Client: This site centres on a phenylalanine in one of the target's strands. The target is 2-phosphoxylose phosphatase 1 from Diploscapter pachys, possibly just one domain: MPDWLDAKTFDEAMKVMVITFDFVFGGPGFGEPASHEMNKLRAGTLLKTWINDMKAMISQNNETYKAIFYSAHDTTIIPLLRIFDVKDKLLPNLADPDFVANVVLELWKKDDGSYVVKAFYYPNSIAGTINFTSMISGCPPTDECPFDIFVNRCKSYLPDNIDLECLPKV

The starting minibinder is: SISAKDLPIKLKNINTSSSSEKMEQDFEVDGVKIKAIVEDGKFTVIVRDSPDDEDPKKITKDVGTGGNGLIALIIVLK

Consultant: That is the target's Phe69, surrounded by binder side chains. The binder's first and last strands pair with the target strand carrying it. All structures and outcomes here are computed predictions about the interface, not measurements.

Client: Compare Lys12Arg with the starting design: which is predicted to bind more tightly?

Consultant: Neither; they look equivalent. In the binder's first strand, arginine keeps lysine's salt bridge to target Asp53 and its backbone pairing. Also reaching target Thr49 brings no evident benefit, so the start remains the running best.

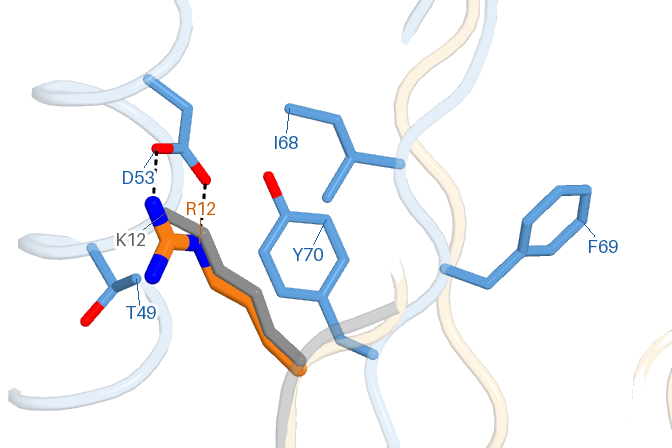
Lys12Arg near target Thr49 and Asp53, with the old side chain gray, the new orange and target residues blue. Dashes in these pictures mark polar contacts in a single prediction; some don't hold up in repeat predictions, and the text doesn't count them.

Client: Is Lys10Pro a predicted gain or loss?

Consultant: Seemingly a loss, with no reliable placement of the binder. In that same strand, lysine lies against target Tyr65 and Ile68 and pairs with the backbone of Ala67 and Phe69. Proline lacks both the reach and the amide hydrogen, which may explain it.

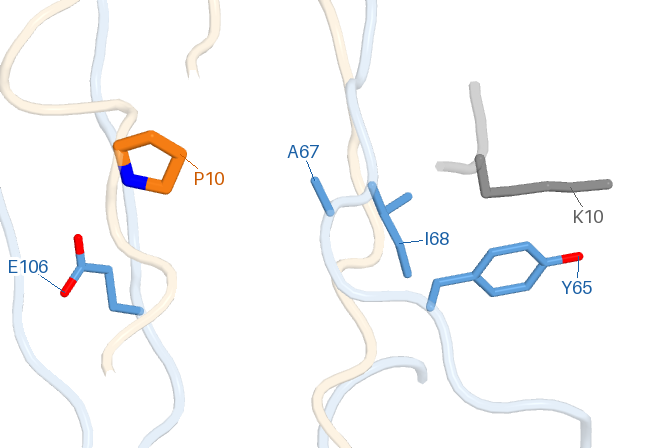
Lys10Pro overlaid on the earlier pose, near target Tyr65 and Ile68.

Client: If I introduce Lys22Phe/Ile74Val, does predicted binding go down?

Consultant: No, it holds steady. Binder loop position 22 only grazes target Phe99 either way. In the last strand, position 74 trades target Val104 for Trp50, Met54, Met57 and Tyr70, suggesting the strand slips into another hydrophobic fit. Neither change is kept.

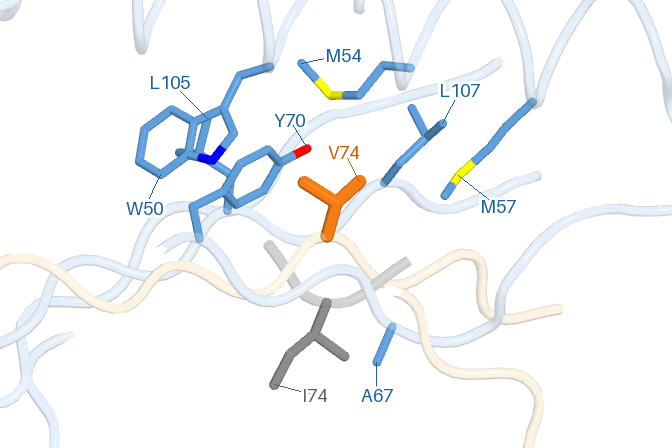
Ile74Val with target Trp50, Met54, Met57 and Tyr70.

Client: Which should bind more tightly, Phe43Tyr or the running best?

Consultant: The predictions don't separate them. Either ring, on the binder's fourth strand, meets target Phe69, Tyr70 and Ser71. The hydroxyl finds no hydrogen-bond partner on the target, and phenylalanine stays.

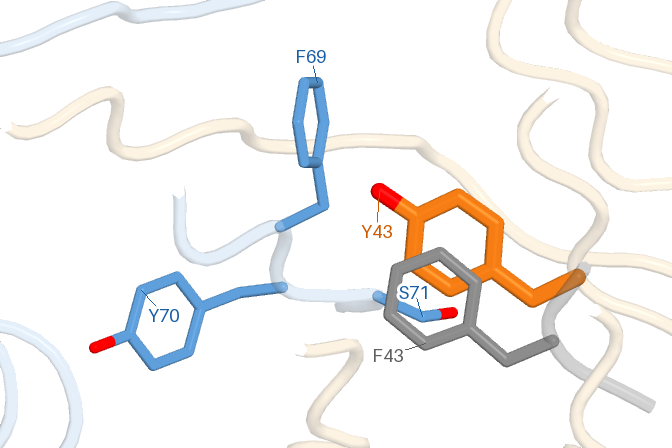
Phe43Tyr beside target Phe69, Tyr70 and Ser71.

Client: In your view, is Ile14Thr/Val29Thr a gain or a loss?

Consultant: A predicted loss, without a dependable pose. Binder Ile14, in a loop, nestles among target Thr45, Leu46, Thr49, Tyr70 and Ala72; Val29, in the second strand, touches target Lys66 and Ala67. Added polarity may weaken either patch, but the changes can't be separated.

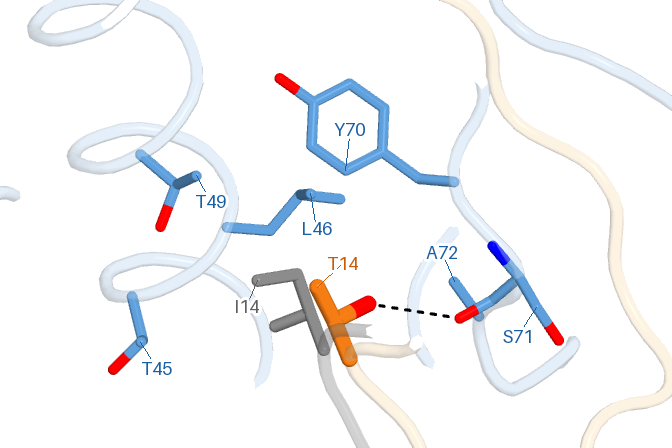
Ile14Thr near target Leu46, Thr49 and Tyr70.

Client: So with Ile14Phe/Phe43His, does binding drop?

Consultant: No, it is predicted to hold. Phenylalanine keeps most of isoleucine's contacts, losing target Ala72, while histidine retains target Phe69 and Ser71 but loses Tyr70. Both rings seem tolerated, though neither is adopted.

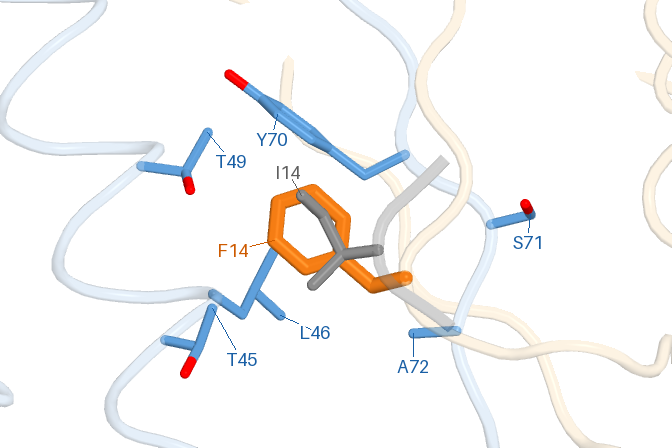
Ile14Phe near target Thr45, Leu46 and Tyr70.

Client: Compare Lys10Ala with the running best: which is predicted to bind better?

Consultant: The running best; the variant's placement is uncertain. Alanine can form the backbone bonds proline cannot, yet also fares worse. I infer that lysine's long side chain, lying along target Tyr65 and Ile68, matters itself.

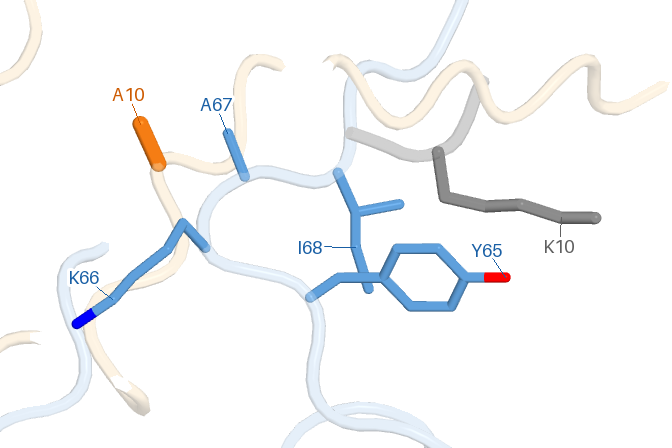
Lys10Ala overlaid on the earlier pose, near target Tyr65 and Ile68.

Client: Is Gly69Gln/Ala72Gly a predicted gain or loss?

Consultant: Seemingly neither; a wash. In the binder's last strand, glutamine adds contacts with target Asp74, Ile77 and Phe99, while glycine gives up alanine's contact with target Phe69. The effects may cancel, and we keep the starting design.

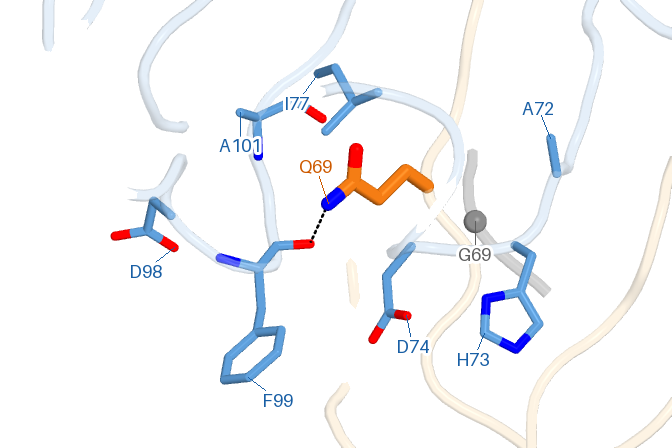
Gly69Gln near target Asp74, Ile77 and Phe99.

Client: If I introduce Leu7Met/Val76Asn, does predicted binding fall?

Consultant: No, it rises, making this the running best. Both are binder loop positions. Methionine touches target Lys66 as leucine does. Asparagine keeps valine's contacts with target Leu107 and Trp108 and extends the backbone pairing to Lys109. Binder Asn15 also gains hydrogen bonds to target Thr75 and Thr76, while binder Lys12 loses its salt bridge. Neither change can take sole credit.

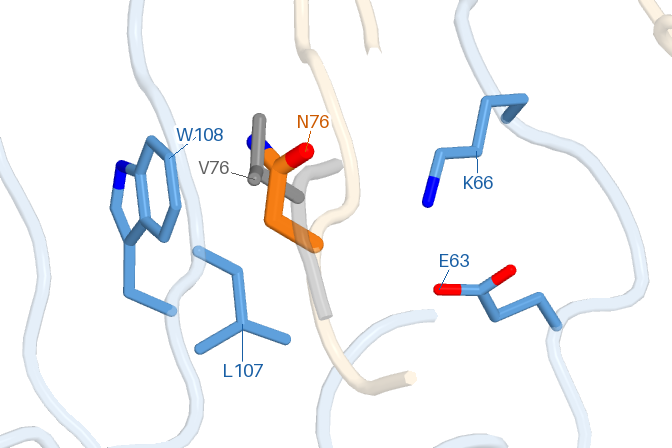
Val76Asn beside target Leu107 and Trp108.

Client: Which is predicted to bind more tightly, Lys78Asn or that new running best?

Consultant: They look alike. The binder's final residue hydrogen-bonds to target Glu63 either way, through lysine's backbone or asparagine's side chain. It appears an even exchange, so lysine stays.

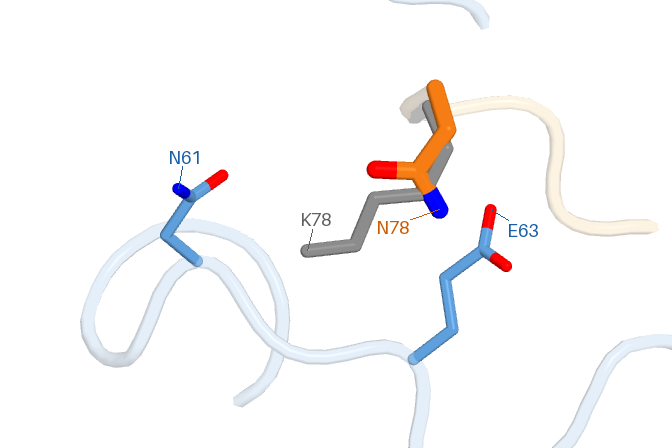
Lys78Asn near target Asn61 and Glu63.

Client: Would you call Ile75Leu a gain or a loss?

Consultant: A large predicted gain, carried forward. Ending the binder's last strand, leucine keeps target Met57, Lys66 and Leu107 but sheds Glu63 and Tyr65. Elsewhere, binder Leu11 reaches target Phe69 and the Lys12 salt bridge returns, though Asn15 loses its threonine bonds. Leucine branches farther from the backbone, which may seat the strand better; the contacts alone don't explain so large an effect.

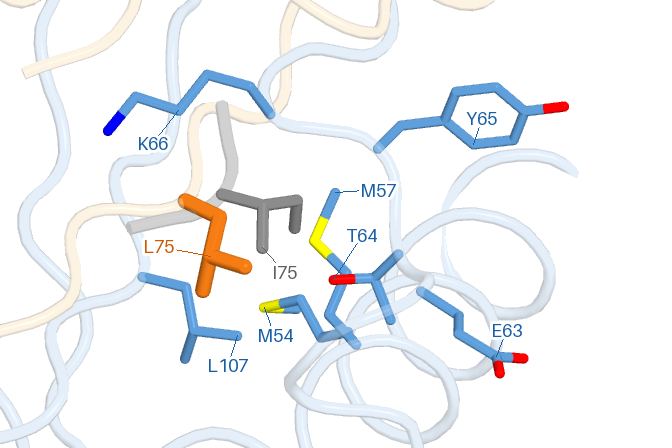
Ile75Leu among target Met57, Lys66 and Leu107.

Client: Does Asn68Leu/Lys78Asp lower predicted binding?

Consultant: Yes, sharply. Binder Asn68, starting the last strand, hydrogen-bonds to target Asp74 and pairs with target Ala72's backbone. Leucine loses those bonds and hardly reaches the surface. Position 78 makes only glancing contact before and after, so I suspect the lost asparagine, though this step doesn't isolate it.

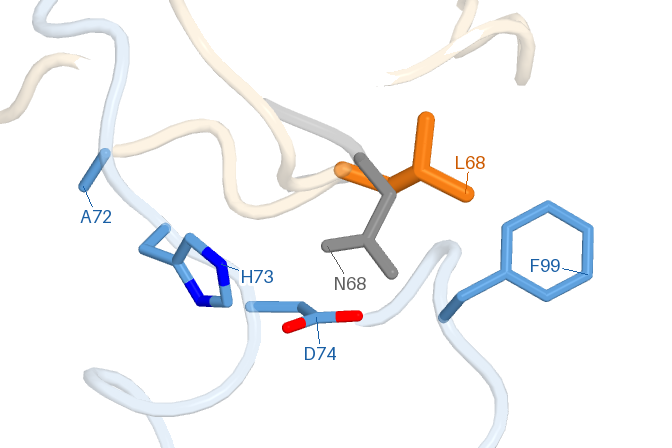
Asn68Leu near target Ala72, His73 and Asp74.

Client: Compare Gly69Gln/Leu75Ile with the running best: which should bind more tightly?

Consultant: The running best, by a wide predicted margin. Glutamine adds hydrogen bonds to target Asp74 and Asp98's backbone. Isoleucine restores its earlier contacts, and binder Leu11 leaves target Phe69. Since this undoes a large gain, the reversion is the likelier cause, and the extra bonds don't compensate.

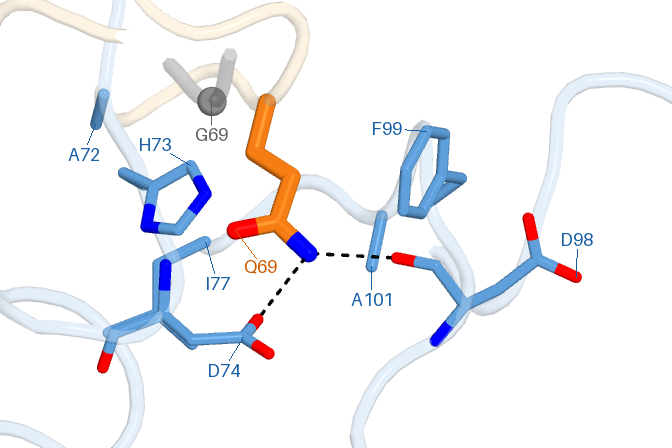
Gly69Gln near target His73, Asp74 and Asp98.

Client: Is Ile14Leu/Ser17Asn a predicted gain or loss?

Consultant: Seemingly a large loss. In this binder loop, leucine keeps target Leu46 and Tyr70 but loses Ala72, while asparagine touches target His73 as serine does. Phenylalanine at 14 also loses Ala72 without evident harm, so these contacts leave the drop unexplained.

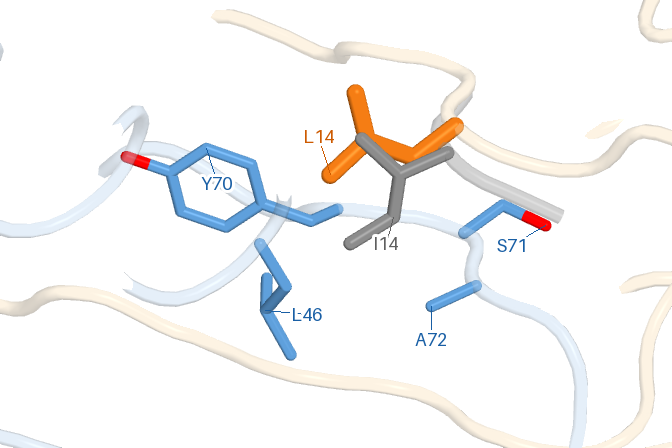
Ile14Leu near target Leu46, Tyr70 and Ala72.

Client: If I introduce Lys12Glu/Phe27Tyr, does predicted binding go down?

Consultant: No, it goes up, and both changes are kept. Glutamate gives up target Ile68 and the Asp53 salt bridge but preserves the backbone pairing. In the binder's second strand, tyrosine stays against target Phe69 and Val104, leaves Tyr122 and hydrogen-bonds to Asn102. That bond may help, though neither change appears alone. The salt bridge looks dispensable.

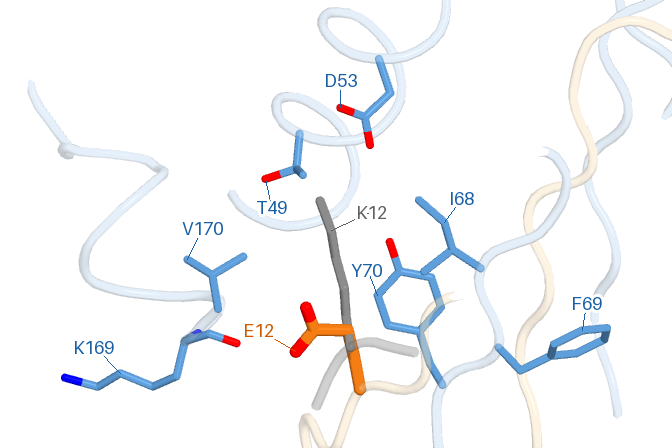
Lys12Glu near target Asp53, Ile68 and Tyr70.

Client: Which is predicted to bind better, Leu70Pro/Ile71Ser or the running best?

Consultant: The running best, by far. In the binder's last strand, proline loses leucine's backbone bonds to target Ala101 and Val103. Serine keeps target Trp50 but loses isoleucine's side-chain contacts with Tyr70, Ala72 and Ile77. Broken pairing and lost hydrophobic bulk could both contribute.

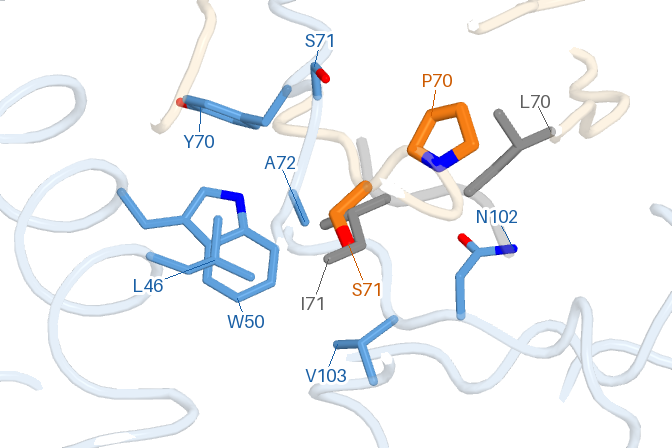
Leu70Pro/Ile71Ser near target Trp50, Tyr70 and Val103.

Client: Do you expect Asn68Lys/Leu73Tyr to be a gain or a loss?

Consultant: A predicted loss. Lysine keeps the backbone bond to target Ala72 but forfeits asparagine's bonds to target Asp74, despite its opposite charge. Farther along the strand, tyrosine keeps target Trp50 and exchanges Leu105 for Met54 and Ile68. Either could be responsible, though both replacements of binder Asn68 accompany losses.

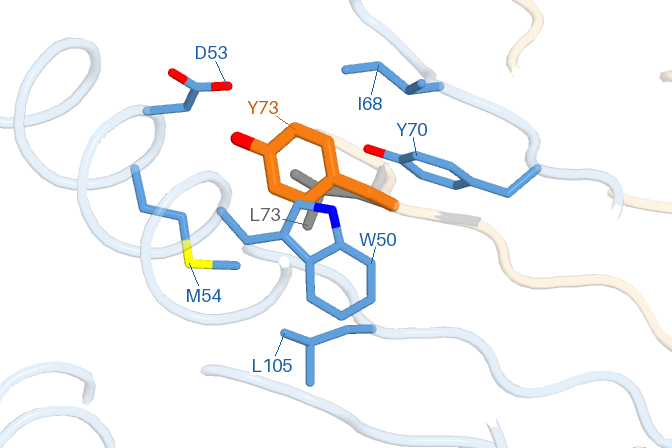
Leu73Tyr among target Trp50, Met54 and Leu105.

Client: And with Pro8Gly, does predicted binding go down?

Consultant: Yes, steeply. Just before the binder's first strand, proline's ring rests against target Tyr65 and Lys66. Glycine loses that, and backbone bonding shifts from Lys66 to Tyr65. Neighbouring binder Met7 and Lys10 lose contacts too, suggesting proline's rigidity holds this stretch in place.

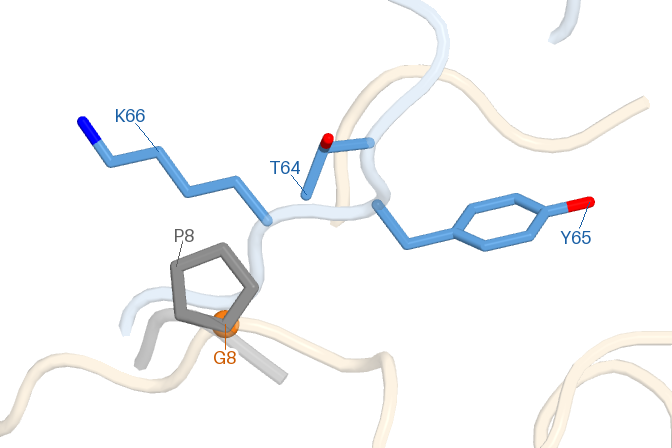
Pro8Gly beside target Tyr65 and Lys66.

Client: Which design comes out best overall?

Consultant: The one carrying Leu7Met/Lys12Glu/Phe27Tyr/Ile75Leu/Val76Asn. It is predicted to bind far better than the start, with a confidently modelled interface: SISAKDMPIKLENINTSSSSEKMEQDYEVDGVKIKAIVEDGKFTVIVRDSPDDEDPKKITKDVGTGGNGLIALILNLK

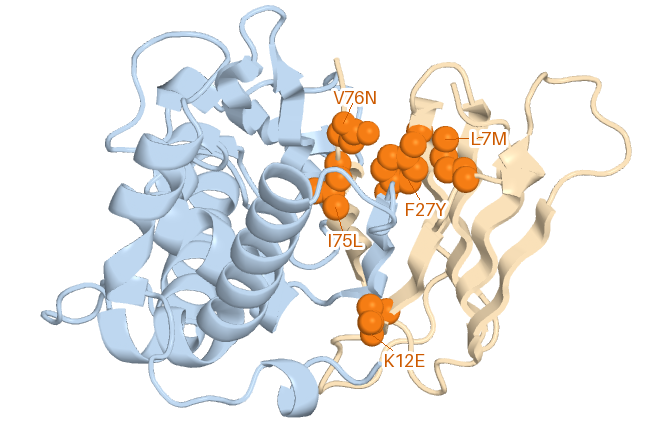
The final complex, with the target pale blue, the binder pale orange and side chains differing from the start as orange spheres.

Client: What does this target want from a binder?

Consultant: The predictions favor continuous backbone pairing with target residues 66 to 72 and 101 to 109. Around target Phe69, they favor hydrophobic binder residues such as Ile9, Leu11 and Phe43, with Tyr27 also bonding to target Asn102. Binder Ile71, Leu73 and especially Leu75 supply aliphatic side chains to the target's Trp50, Met54, Leu105 and Leu107 region, while Ile14 covers target Leu46 and Tyr70.

They also favor the binder's rigid Pro8 and long Lys10 against target Tyr65, and its hydrogen-bonding Asn68 beside target Asp74. Binder position 12 accepts either charge, and 43 accepts other rings.

They disfavor proline within the pairing strands, trimming positions 8 or 10, isoleucine at 75 and, less certainly, small polar residues at 14 or 71. Extra contacts alone don't ensure better predicted binding.